Q: The target is an anti-sigma factor antagonist from Streptosporangiaceae: MTALAVTITHEPARTILTLDGELDMVSSARLTDTIDAALYGGRQHLVVDVSNLTFCDSAGIWALLRAERTVSAAGGTLELANVQGILKRVLDLTGAARAFRIITPGQLTSP

The starting minibinder is: PSRVERAHAEFERAVEEGDDDEARRLVFRYMDLLIEEIEEGPVSEELERRLQRAFAEIERVGEEVDRRRAARR

In silico complex, binder last:
């Protein structure tokens, strides 16, 4: 059992991965495996919703960056939803926010 | 020197010595200490530059590890 749970919601035009818990060096494997499975299944437009993360360290941030690179290399898109707090500050200060399309909560409920 | 300065020096030494595994481990530690400072107070220009540099090093080291794994196949 990992400290990170990933809930998958399939929509016609995108797949939403909701992260619950802690994202770190150990738990990031759960995210990586979920991304790989989604890409293998032909899903190319992914949204990672981080609203329920309770902890994210530098390894967790790296895991998000690596996930974006993996999806982009496969020809898809990866967006981050509900980025706030220290994660938002770090992404803004590093310029890494430019690698992600950050979307608002209302856009997660769009058709 | 501060914990951040010591962590940075250890990382730089590992890079100079070509010890990629150690450099990878140390850059995450260095980054975590920078994040702690960001959480605790105002962000100086120097702190911002250090954060940006650490992020670039994490990305560079990660790419080198991926390249080496691909080459071993």

A: None of these binders has been made or tested, so structures and binding effects alike are predictions.

Q: Binder E39 rests against target I86. Does E39->R sacrifice binding strength?

A: No, predicted strength is preserved, though the edit is not kept. Arginine also touches I86, suggesting that this contact depends on the side chain's carbon stem more than its charge.

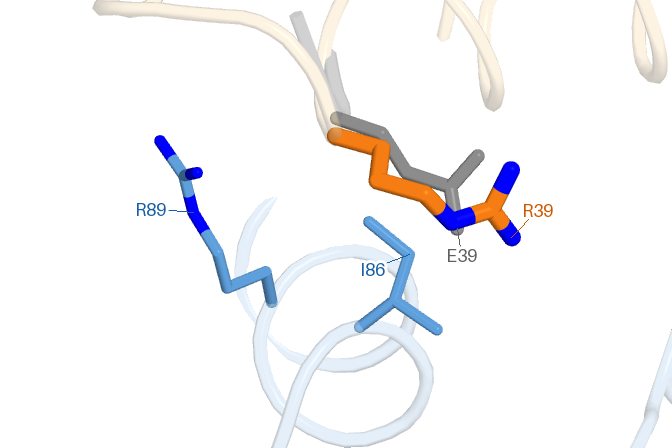
E39->R beside target I86 and R89, with the old side chain gray, the new one orange and target residues blue. These views use one predicted model apiece and draw its polar contacts as dashes; the description keeps to bonds found in a majority of the models.

Q: Binder R50 has no steady target contact. In what direction, if any, would R50->A move binding?

A: Predicted binding stays put, and R50 remains. Alanine makes no steady contact either, which probably explains the tolerance.

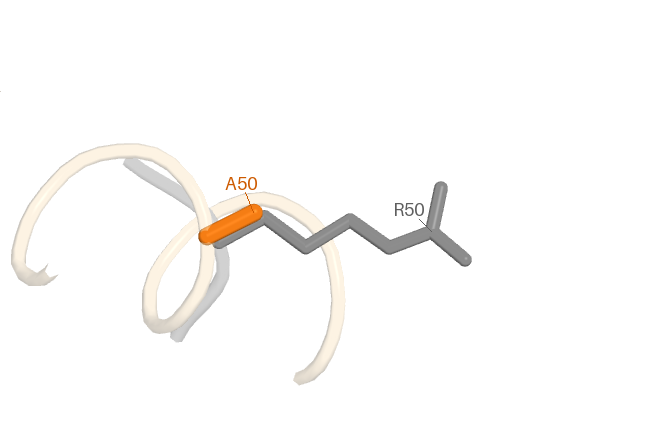
R50->A, with no target residue near enough to show.

Q: Binder I38 touches target I86, R89 and L93, with a backbone hydrogen bond to R89. Does I38->Q give better affinity than the best design so far?

A: No, predicted affinity is far poorer. The mutant has no reliable bound position, probably because a polar amide suits the greasy I86 and L93 poorly.

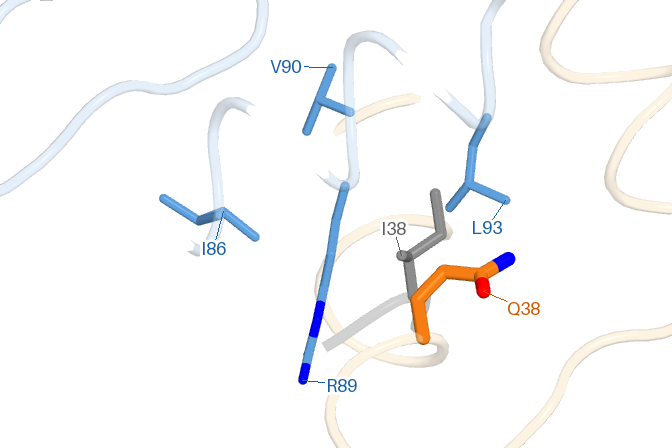
I38->Q among target I86, R89, V90 and L93.

Q: Binder F55 lies against target L65, T94 and A96. Is binding lost with F55->Y?

A: No, it is predicted to hold, though the edit is not adopted. Tyrosine keeps those contacts, so its hydroxyl seems tolerated. Elsewhere, binder D66 loses its salt bridge to target R66.

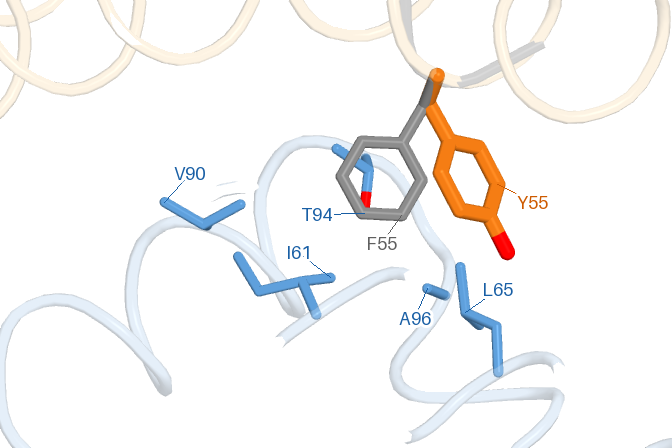
F55->Y near target L65, T94 and A96.

Q: Binder F28 covers target M25, S58, A59 and W62, while binder E59 grazes target W62 and R69. True or false: F28->M/E59->W would cost some binding.

A: True, predicted binding falls. Methionine keeps the backbone hydrogen bond to S58 but no longer packs against it or M25. Tryptophan meets target L65 and R69, whose salt bridge shifts from binder E63 to D66. Losing the phenyl ring may hurt, but neither edit is isolated.

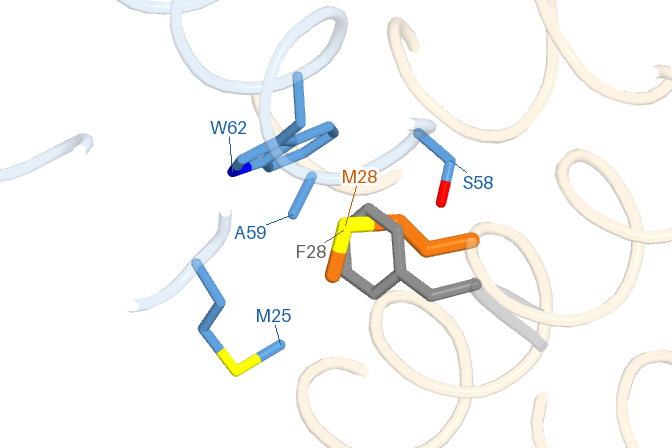
F28->M beside target M25, S58, A59 and W62.

Q: Binder M31 touches target S58, and binder F55 meets the patch around target L65. Does M31->R/F55->R sacrifice binding strength?

A: Yes, the predicted loss is large, with no dependable complex. Burying charge where nonpolar side chains sat is a likely cause, at either position or both.

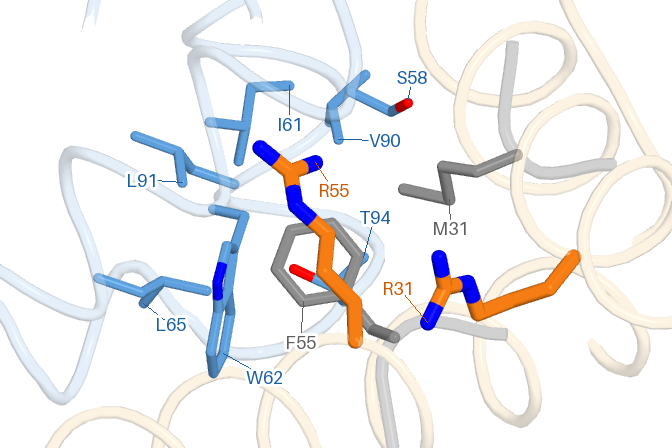
M31->R/F55->R overlaid on the earlier pose, near target S58, W62, L65 and T94.

Q: Binder I35 contacts target S58, I86 and V90, and binder E48 contacts target L93. Which way, if any, would I35->P/E48->D move binding?

A: Sharply downward in the prediction, leaving the binder's placement uncertain. Proline may disrupt the second helix, and the shorter aspartate may also contribute.

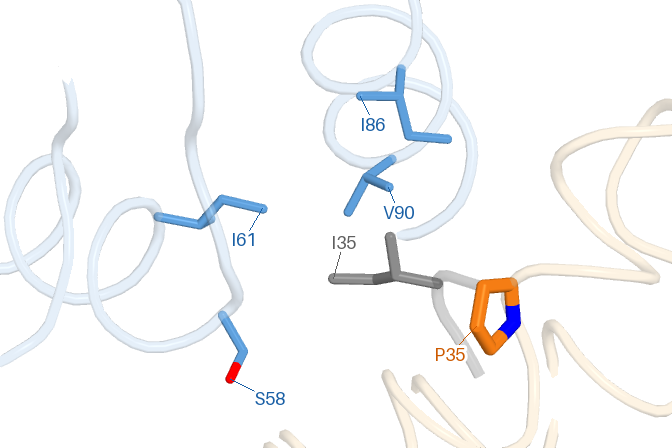
I35->P overlaid on the earlier pose, near target S58, I86 and V90.

Q: Binder L51 sits on target L93 and T94, and binder F55 also touches T94. Does L51->E/F55->S give better affinity than the best design so far?

A: No, computed affinity is much poorer, and no convincing arrangement emerges. A charged residue and a small polar one probably strip away hydrophobic packing.

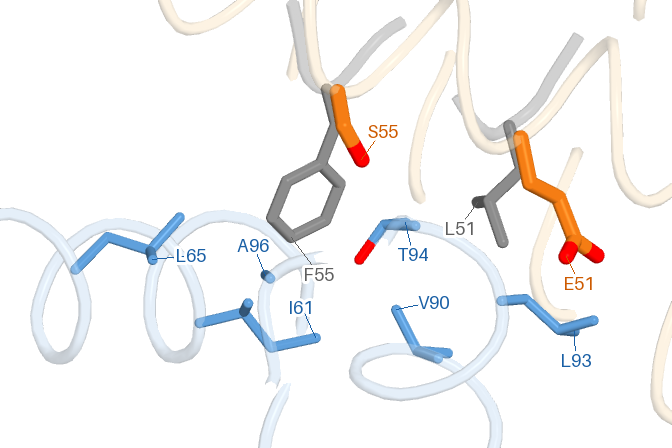
L51->E/F55->S overlaid on the earlier pose, near target L65, L93, T94 and A96.

Q: Binder D32 hydrogen-bonds to target S58, and binder E63 forms a salt bridge with target R69. Is binding lost with D32->L/E63->W?

A: Yes, predicted binding declines steeply, with no trustworthy pose. Neither replacement can reproduce the old polar interactions, but this pair alone cannot show which matters.

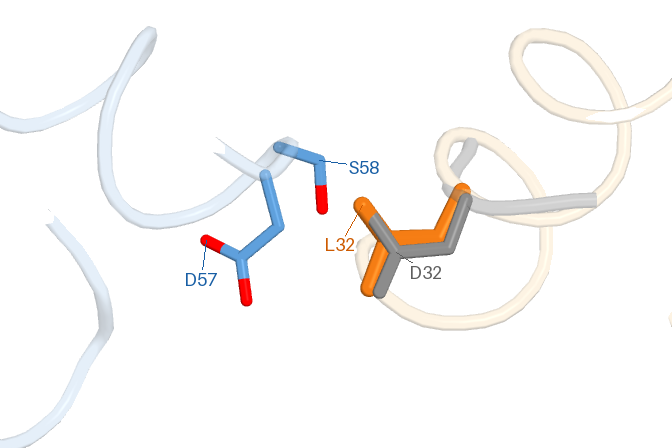
D32->L overlaid on the earlier pose, beside target D57 and S58.

Q: Binder D32 also lies near the like-charged target D57. True or false: D32->L alone would cost some binding.

A: True, a great deal is predicted to go, and the binder again lacks a reliable placement. Hydrogen bonds to the side chain and backbone of target S58 apparently outweigh any repulsion from D57.

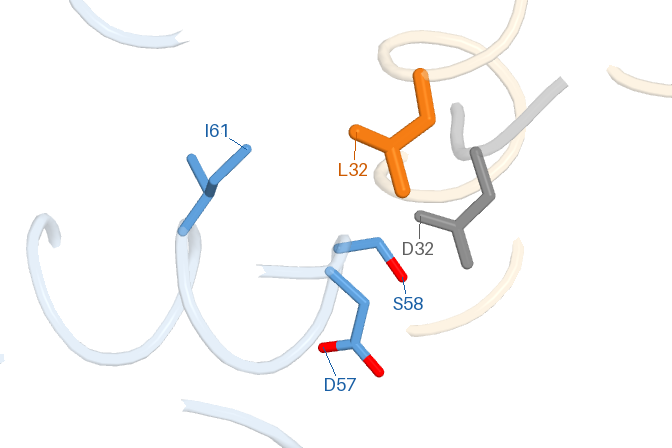
D32->L beside target D57, S58 and I61.

Q: Binder G41, in a loop, brushes target R89, while binder F55 contacts target L65, T94 and A96. Does G41->Y/F55->K sacrifice binding strength?

A: Yes, modelled strength drops greatly, and the complex is uncertain. Lysine may bring charge into a nonpolar patch, or the loop may need glycine's flexibility.

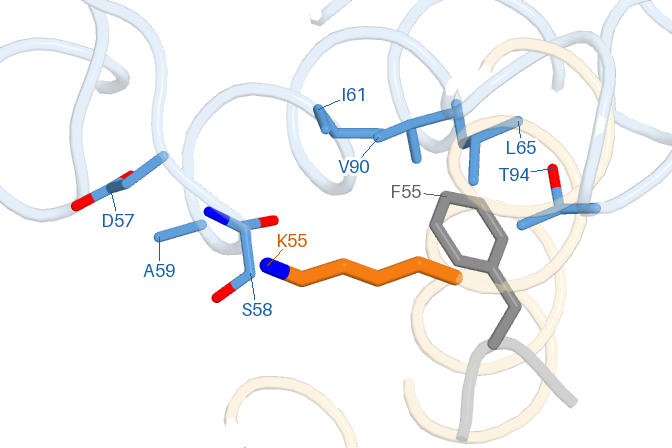
F55->K overlaid on the earlier pose, near target I61, L65, V90 and T94.

Q: Binder F28 spans target M25, S58, A59 and W62, and binder E59 skims target W62 and R69. Where, if anywhere, would F28->A/E59->I move binding?

A: Downward, by prediction. Alanine retains only the backbone hydrogen bond to S58, and isoleucine reaches target L65. That new contact probably cannot repay the missing ring's packing.

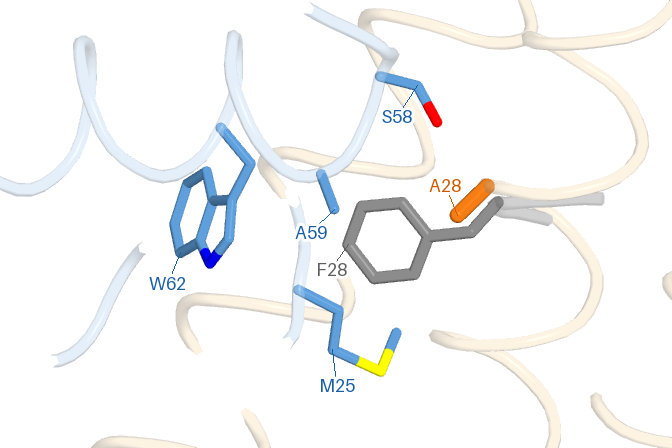
F28->A beside target M25, S58, A59 and W62.

Q: Binder D20 has no lasting target contact, while binder F55 meets target L65, T94 and A96. Does D20->P/F55->M give better affinity than the best design so far?

A: Yes, predicted affinity is far better, and both edits carry forward. Proline makes no steady contact and methionine touches only T94, so contacts do not explain the gain. A flexible nonpolar side chain may fit more easily, or proline may steady the start of the second helix.

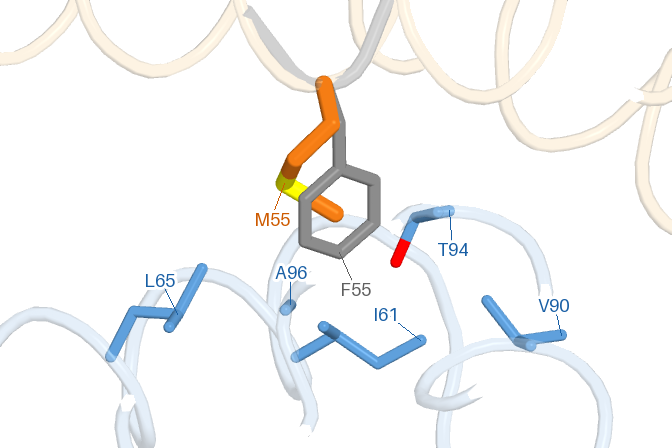
F55->M near target L65, V90, T94 and A96.

Q: Binder E48 touches target L93, and binder Q52 hydrogen-bonds to that residue's backbone and touches target T94. Is binding lost with E48->D/Q52->L?

A: Yes, predicted binding declines heavily, with no credible bound structure. Leucine's side chain cannot make that hydrogen bond, and aspartate may fall short of L93. Either could be responsible.

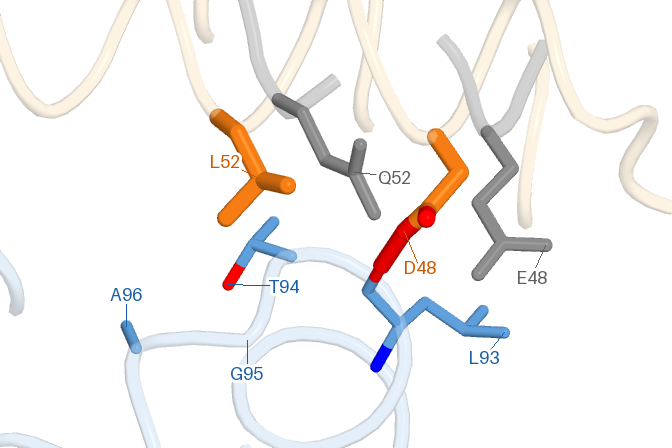
E48->D/Q52->L near target L93, T94, G95 and A96.

Q: Binder E57 lacks steady target contacts, while binder E59 now touches target W62 and forms a salt bridge with target R69. True or false: E57->D/E59->K would cost some binding.

A: False, it gains predicted binding and becomes the best design so far. Binder D57 stays out of the interface. Lysine gives up the salt bridge but lies against target W62 and L65, so its long carbon stem may help, although the two edits are not separated.

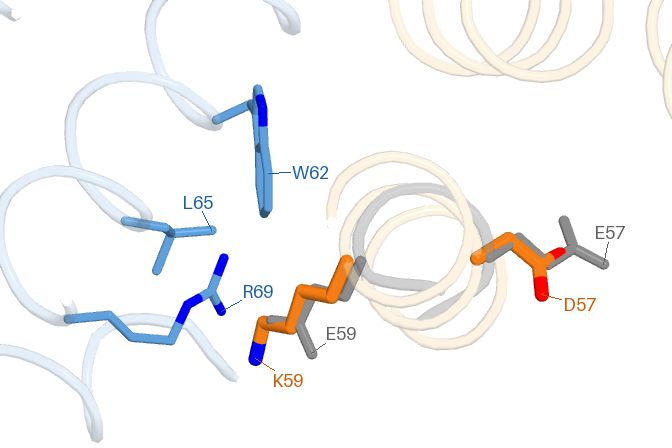
E57->D/E59->K with target W62, L65 and R69.

Q: Binder I38 still contacts target I86, R89 and L93. Does I38->V sacrifice binding strength?

A: No, expected strength is about the same, and I38 stays. Valine loses packing against R89 but keeps the backbone hydrogen bond and the I86 and L93 contacts. Unlike glutamine, it preserves the nonpolar character that seems to matter here.

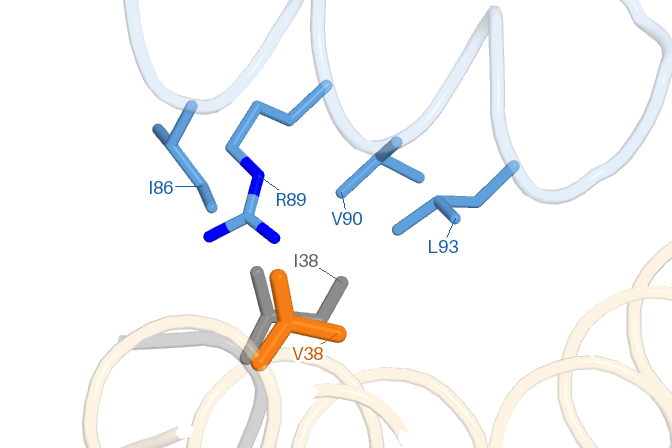
I38->V among target I86, R89, V90 and L93.

Q: Binder R24 only just reaches target M25. In what direction, if any, would R24->L move binding?

A: Upward in the prediction, and the edit is kept. Leucine has no steady target contact, and binder I38 loses its backbone hydrogen bond to target R89, so the contacts leave this gain unexplained.

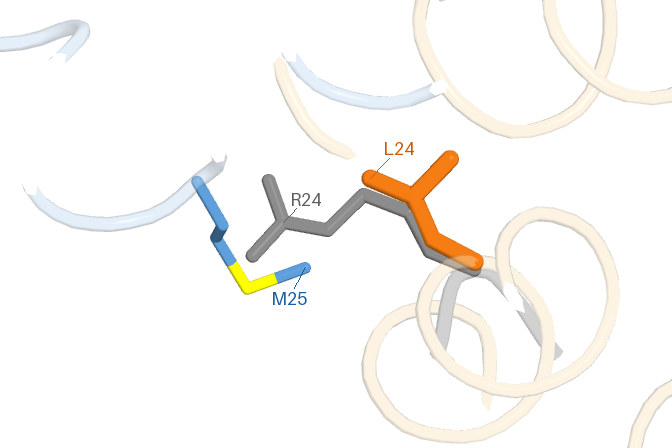
R24->L near target M25.

Q: Which design is best overall?

A: The one carrying D20->P/R24->L/F55->M/E57->D/E59->K, predicted to bind far better than the start: PSRVERAHAEFERAVEEGDPDEALRLVFRYMDLLIEEIEEGPVSEELERRLQRAMADIKRVGEEVDRRRAARR

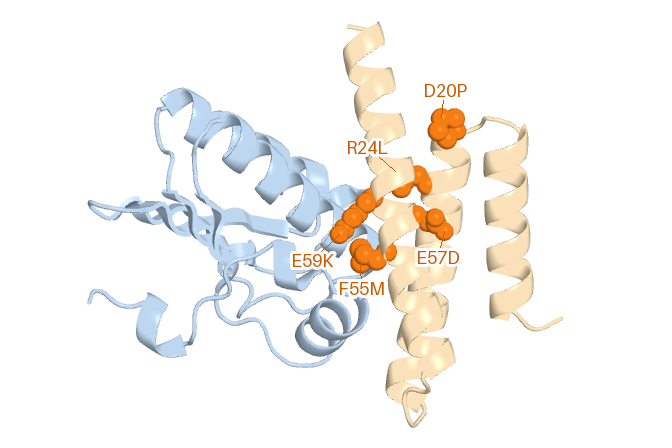
The final complex, with the target pale blue, the binder pale orange and changed side chains as orange spheres.

Q: What does this target want from a binder?

A: The predictions favor nonpolar packing anchored by hydrogen bonds. On the binder's second helix, that means an aromatic F28 over target M25 and W62, D32 bonding to target S58 with M31 alongside, and branched nonpolar residues at 35 and 38 against target I86, V90 and L93.

On the third helix, they favor L51 and a hydrogen-bonding Q52 at target L93 and T94, a sizeable uncharged residue such as methionine at 55, and lysine at 59 along target W62 and L65. Binder E63 and D66 add salt bridges to target R69 and R66.

They disfavor removing D32's hydrogen bonds or making binder position 38 polar. Less certainly, because the edits come in pairs, they also disfavor shrinking F28, proline at 35, leucine at 52, serine at 55, and charge at 31, 51 or 55.